The site on this target, a bacterial RelE/ParE family toxin from a type II toxin-antitoxin system, poses a mixed chemical problem. A binder must cover hydrophobic side chains bordered by lysines and arginines while supplying hydrogen-bond partners to exposed loop backbone. The binder here is a nanobody, and residues are numbered sequentially along each chain, with no antibody numbering scheme. All structures and binding effects are computational predictions, with no experimental measurements behind them.

Target sequence: MAYRIQFTRDGLKDAKALPRNVKNSLARELKAILARNPTSSSEALREPLAGWRTFHWGKYRVVFKLYDDLQIIAVAGIGKHSSHAIQDIYKRLEELAKTGRLAEKIVAALRGFSESEK

Starting nanobody: QVQLVESGGGLVQAGGSLRLSCAASGFTEDVWRMEWYRQAPGKEREGVASIWTGGHGTRYADSVKGRFTISRDNAKNTVYLQMNSLKPEDTAVYYCNVNSGGLFEEPKNYWGQGTQVTVSA

This is the structural model for those sequences.
């Protein structure tokens, strides 16, 4: 059964900034490979980002966390390998991990219904 | 093009059961969520149950937990709501909602016309 891919605000911003052809190809690859085999198709990051993973696709890296109990993939950023963009993603994740707020942002998005109660 | 066809509503005595269905068709993008909402007279519409693609990640309103079960047939793009141990308080128009969109796009919500469920004391 495939994992759901969910984006943080920053992750979605990174995805929307990709050239259209890259975005379309990456979407297909994320659905075909990462969503179906998230652990075997990605690499675990080390301290201080233990618990985070990267999916390698060409010159791009997709930085994400698995929530196995919810079967979701939370994408926090997309950047080119060995660039300031990927370094900025890692710095943001370290700050969020220190504050303990990352899990709440993603879980809150999954706890609500797609429309507010009306 | 997009069509949501709800069925299964009706009149039932308290303690009874009903099964609602919502067949979804005409979507050109992936369907991410299928949900049931309800609206009783004089009240705001509220979420009842939610299911993500693949049948994982279900969610229920507290008032229906343990009594209602949402399920999905991915091959038919159909969502079901099994309603057991019905109470007069469950009386409402029940709406199907489908959330659909591309992976990197803001998803859109589509609504059915609703089906009436009436639970008599």

## Round 1: N99V

Binder Asn99, in CDR3, only grazes target Ser114. If N99V is tested, it is expected to come out about level with the starting design, which remains the working design. The variant has no reliable pose, so its contacts cannot explain the tie.

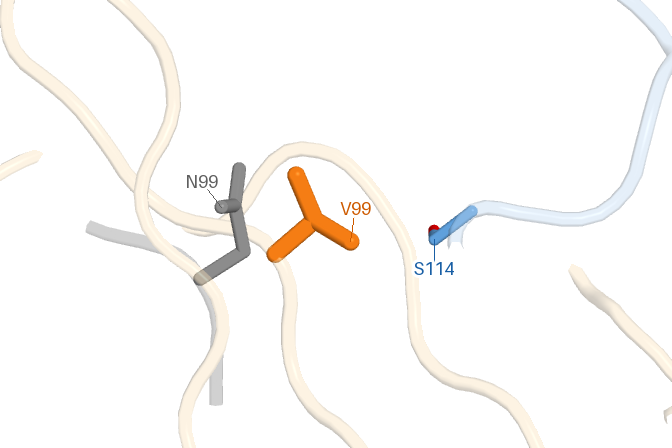
N99V beside target Ser114, with the old side chain gray, the new one orange and target residues blue. Throughout, dashed lines are the polar contacts of just the one model drawn; the text follows the consensus of the predictions, so the two can differ.

## Round 2: A49S, N97H, F104L

Framework Ala49 and CDR3 Asn97 brush target Phe113 and Ser114, respectively. CDR3 Phe104 lies against target Phe7, Ala15, Lys23, Leu26, Ala27 and Leu30. This variant is predicted to be less able to bind and is dropped. Its placement is uncertain. Leucine may underfill the hydrophobic patch, but the other mutations could also be responsible.

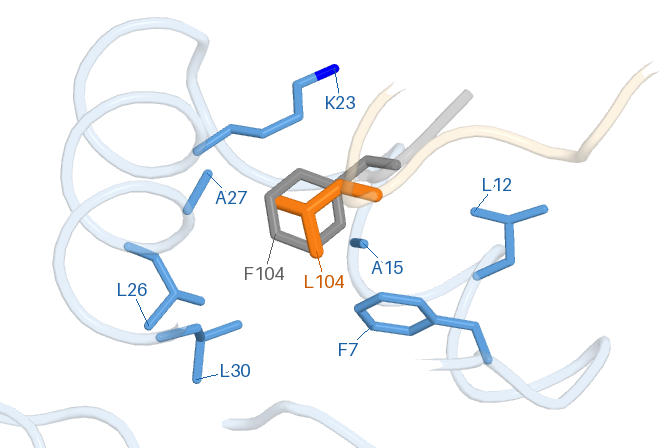
F104L among target Phe7, Ala15, Leu26, Ala27 and Leu30.

## Round 3: G54R, N99Q, G101S

CDR2 Gly54 skims target Met1, binder Asn99 grazes target Ser114, and CDR3 Gly101 has no lasting contact. Status of the trio: predicted affinity greatly improved, making this the working design.

Arg54 hydrogen-bonds to the target's Ala2 backbone and rests against its Arg4 despite their like charges. Gln99 and Ser101 add little directly. Binder Asp30 moves its salt bridge from target Lys31 to Arg4, while binder Val31 and Trp32 reach target Arg4 and Gln6. A fuller grip on this N-terminal strand probably helps, though the mutations' contributions cannot be separated.

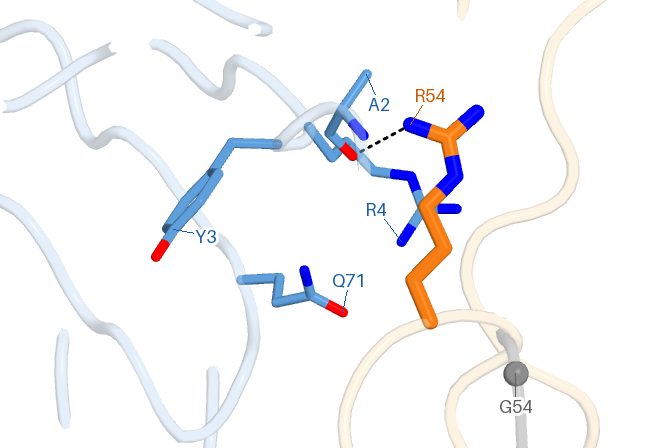
G54R near target Ala2, Tyr3, Arg4 and Gln71, with the earlier binder overlaid on the new pose.

## Round 4: N109S

CDR3 Asn109 hydrogen-bonds to target Ser114 and Glu115. If N109S is tested, it should fall behind the working design, according to the prediction, so it is set aside. Serine keeps Glu115 but loses Ser114, perhaps through shorter reach. Binder Val31 and Trp32 also lose their hold on the target's N-terminal strand.

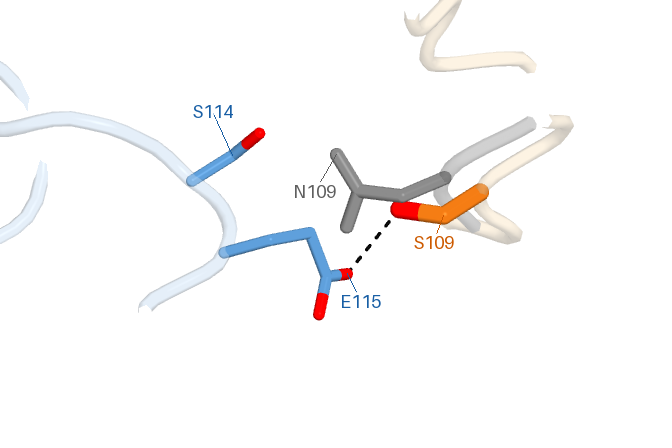
N109S beside target Ser114 and Glu115.

## Round 5: V31Q

CDR1 Val31 hydrogen-bonds through its backbone to target Arg4. V31Q is predicted to leave the binder less able to bind and is not kept. The backbone bond survives, and binder Arg59 gains one to the target's Arg111 backbone, so the contacts do not explain the decline.

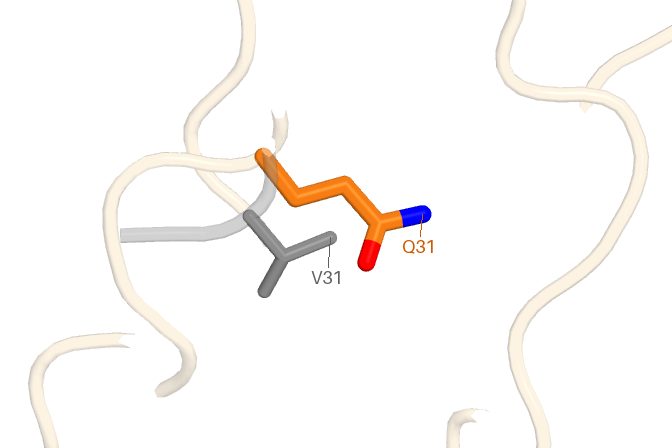
V31Q, with no target residue close enough to draw.

## Round 6: W52Y

CDR2 Trp52 sits against target Leu70, Ile72 and Leu110. Status of W52Y: computed affinity improved, and the mutation joins the working design.

Tyr52 still covers Leu70 and Ile72, but now hydrogen-bonds to the Leu110 backbone. Tyrosine probably suits this boundary because it combines a ring for the aliphatic side chains with a hydroxyl for the backbone. Binder Arg54 also settles against target Gln71, and binder Ser101 bonds to target Arg4 as Val31 lets go.

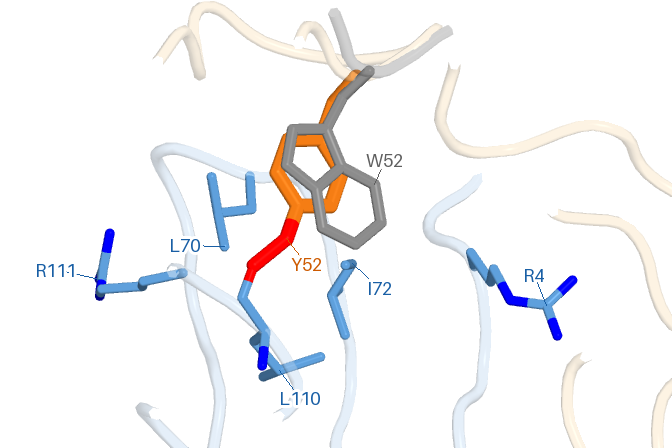
W52Y among target Arg4, Leu70, Ile72, Leu110 and Arg111.

## Round 7: S101P, L103A, N109K

In CDR3, Ser101 hydrogen-bonds to target Arg4, Leu103 contacts target Ile5, Phe7, Ala27 and Lys31, and Asn109 bonds to target Glu115. If tested, this combination is expected to trail the working design by far, and it is dropped. No dependable pose emerges. Proline lacks both a backbone NH and a hydroxyl, and alanine gives up hydrophobic bulk; either could contribute, as could the lysine.

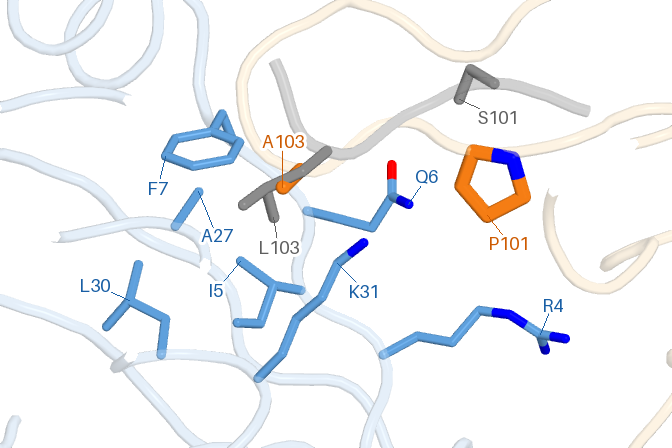
L103A and S101P near target Arg4, Ile5, Phe7, Ala27 and Lys31.

## Round 8: D30W, R54M, F104N

Binder Asp30 forms a salt bridge with target Arg4, and binder Arg54 lies along the target's N-terminus and Gln71. Binder Phe104 covers target Phe7, Ala15, Lys23 and Ala27. This variant is predicted to be far less able to bind and is discarded. Its pose is unresolved, but losing a charge pair while making a hydrophobic contact polar is plausibly costly.

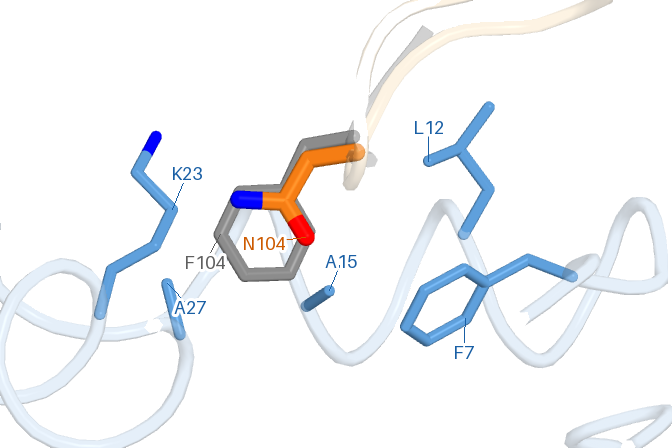
F104N near target Phe7, Ala15, Lys23 and Ala27, with the variant overlaid on the earlier pose.

## Round 9: G47N, Y52D, F104L

Framework Gly47 brushes target Phe113, binder Tyr52 bridges target Leu70, Ile72 and Leu110, and binder Phe104 occupies the patch around target Phe7. Status of this set: predicted affinity sharply diminished, leaving the working design unchanged. The model cannot place the variant reliably. Removing both aromatic rings, one for a charge beside hydrophobic residues, may account for the loss.

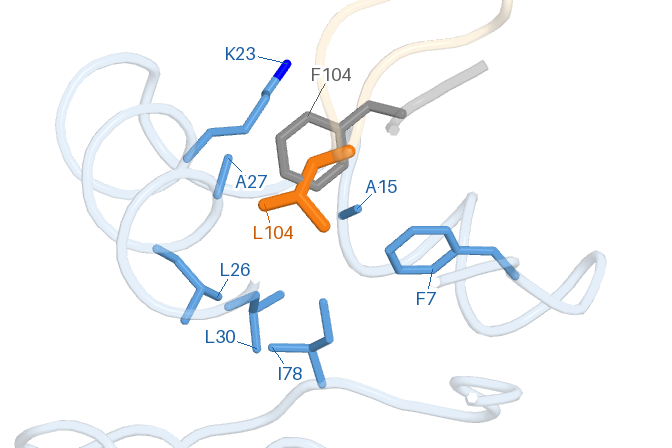
F104L near target Phe7, Ala15, Leu26, Ala27 and Leu30.

## Round 10: R54N

Binder Arg54 contacts target Met1, Tyr3, Arg4 and Gln71 and bonds to the Ala2 backbone. If R54N is tested, it is predicted to land behind the working design, so arginine stays.

Asn54 makes only glancing contact. Backbone hydrogen bonds from binder Gly55, His56 and Ser101 to target Gln71, Asp69 and Arg4, respectively, also disappear. Arginine's long side chain probably both reaches the N-terminus and steadies the neighbouring contacts.

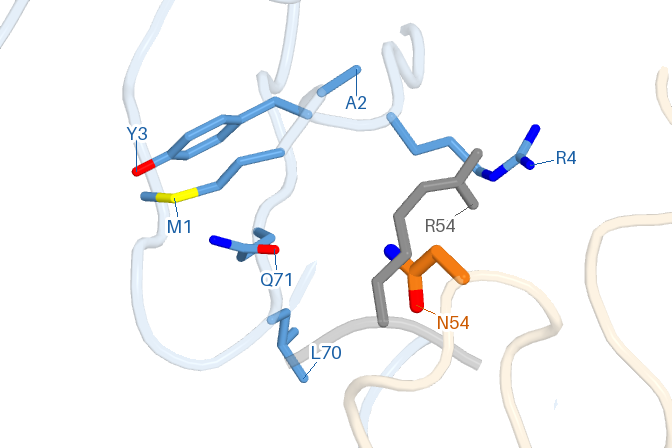
R54N near target Met1, Ala2, Tyr3, Arg4 and Gln71.

## Round 11: Y52T, F104D

Binder Tyr52 covers target Leu70 and Ile72, while binder Phe104 rests by target Phe7 and Ala27. The variant is predicted to be much less able to bind and is not adopted. No trustworthy pose is found. Threonine likely lacks tyrosine's reach, and burying aspartate would cost it its hydration, though neither effect is isolated.

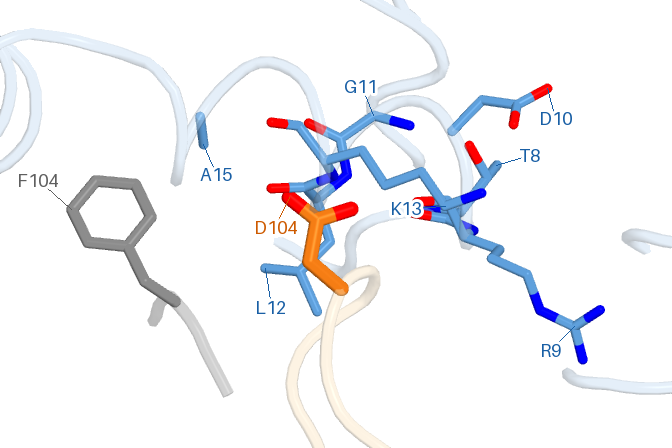
F104D near target Thr8, Arg9, Asp10, Leu12 and Ala15, with the variant overlaid on the earlier pose.

## Round 12: G55L, F104K, P107S

CDR2 Gly55 makes a backbone hydrogen bond to target Gln71, binder Phe104 fills the hydrophobic patch, and CDR3 Pro107 skims target Gln6. Status of these mutations: modelled affinity greatly diminished, and none is kept. The pose is uncertain. Lysine may sit poorly in a nonpolar patch bordered by target Lys23, and replacing glycine and proline could reshape both loops.

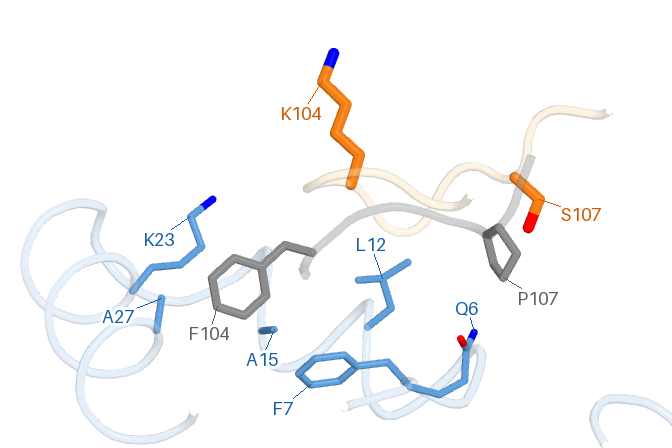
F104K and P107S near target Gln6, Phe7, Ala15 and Lys23, with the variant overlaid on the earlier pose.

## Round 13: S50Y, N109S

CDR2 Ser50 touches target Phe113, and binder Asn109 bonds to target Glu115. If tested, this pair is expected to come out ahead, and it becomes the working design.

Tyr50 lies against target Arg111 and Phe113 and hydrogen-bonds to the Arg111 backbone. Ser109 loses Glu115, while binder Arg33 gains a bond to target Ser114. Since N109S alone was unfavorable in round 4, the tyrosine is the likelier contributor, but the background differs and S50Y is never tried alone.

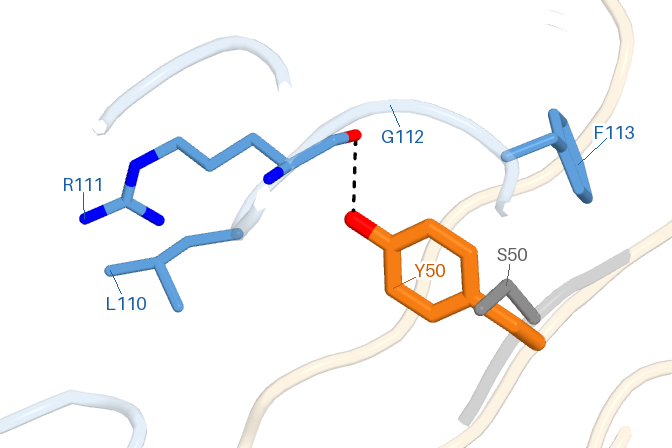
S50Y beside target Leu110, Arg111, Gly112 and Phe113.

## Round 14: Y50N, G102E, P107S

Binder Tyr50 engages target Arg111 and Phe113, while CDR3 Gly102 and Pro107 graze target Arg4 and Gln6, respectively. This variant is predicted to be less able to bind and is set aside. Asn50 keeps Phe113 and bonds to the target's Gly112 backbone, but loses Arg111. Glu102 and Ser107 find no steady partner, and binder Ser101 loses its backbone bond to Arg4. Reduced coverage and an altered CDR3 could both matter.

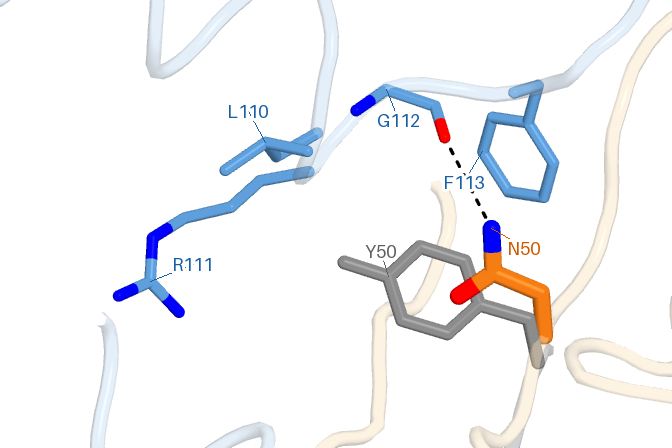
Y50N beside target Leu110, Arg111, Gly112 and Phe113.

## Round 15: G102D

Binder Gly102 makes only passing contact with target Arg4. Status of G102D: predicted affinity diminished, so glycine stays. Asp102 forms no salt bridge or other steady contact. The contacts explain little; the loop may prefer glycine's conformational freedom, which would also fit round 14.

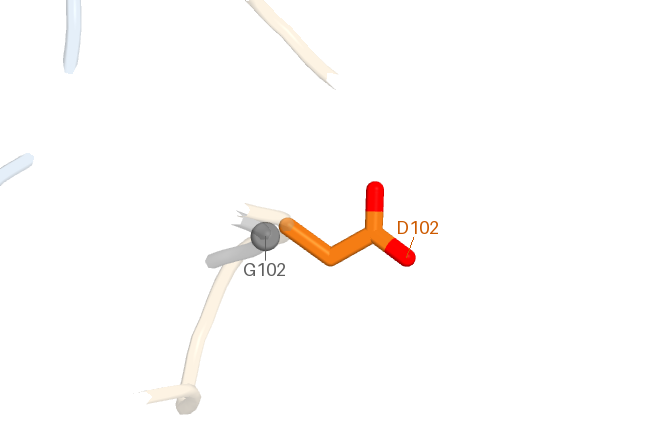
G102D, with no target residue near enough to show.

## Round 16: Y50A, S101D, L103F

Binder Tyr50 covers target Arg111 and Phe113, binder Ser101 bonds to target Arg4, and binder Leu103 rests by target Ile5 and Phe7. If tested, this combination is expected to fall far behind the working design, and it is dropped.

Asp101 forms a salt bridge with Arg4 and Phe103 adds target Leu30, but Ala50 loses Arg111. That loss, the cost of desolvating aspartate or crowding by phenylalanine may outweigh the new contacts.

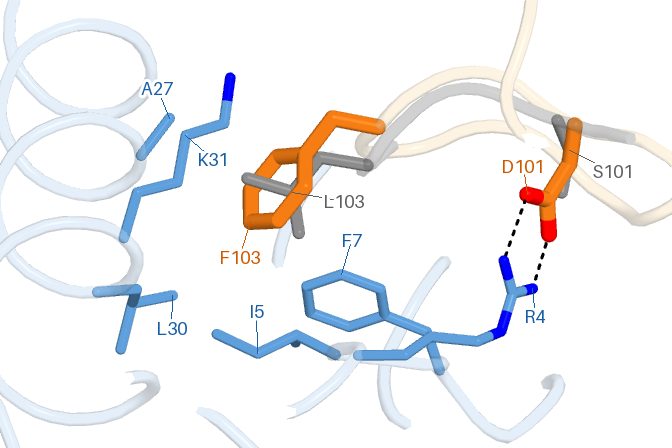
L103F and S101D near target Arg4, Ile5, Phe7, Leu30 and Lys31.

## What the predictions favor

The best design is the one from round 13, carrying S50Y, W52Y, G54R, N99Q, G101S and N109S. It is predicted to bind far better than the start, with a confidently modelled interface.

Final nanobody: QVQLVESGGGLVQAGGSLRLSCAASGFTEDVWRMEWYRQAPGKEREGVAYIYTRGHGTRYADSVKGRFTISRDNAKNTVYLQMNSLKPEDTAVYYCNVQSSGLFEEPKSYWGQGTQVTVSA

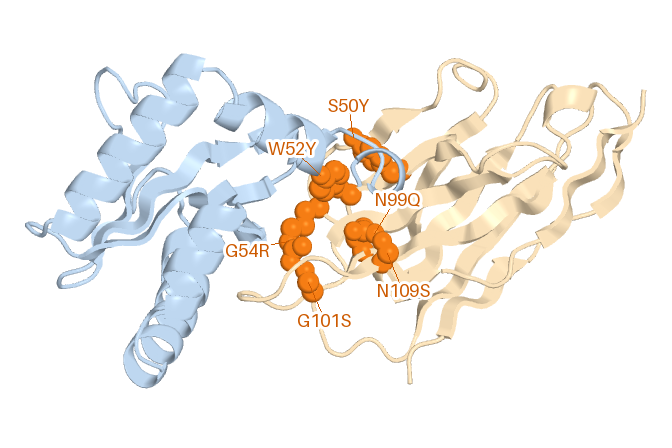
The final complex, with the target pale blue, the binder pale orange and side chains that differ from the start as orange spheres.

Along the target's N-terminal strand, the predictions favor a long arginine at binder position 54, with Asp30 and Ser101 as partners for target Arg4. At the target's Leu110 to Phe113 stretch, they favor tyrosines at binder positions 50 and 52, which combine packing with hydrogen bonds to exposed backbone. Binder Arg33, Glu35, Tyr37 and Gln99 supply polar partners around target Ser114 and Glu115.

The patch around target Phe7 and Ala27 appears to want the hydrophobic Leu103 and Phe104. Every replacement of these fares worse, although always alongside other mutations. The predictions argue against shortening binder Arg54, giving up the aromatic rings, putting glutamine at binder position 31, or replacing binder Gly102 with an acid merely because a target arginine is nearby.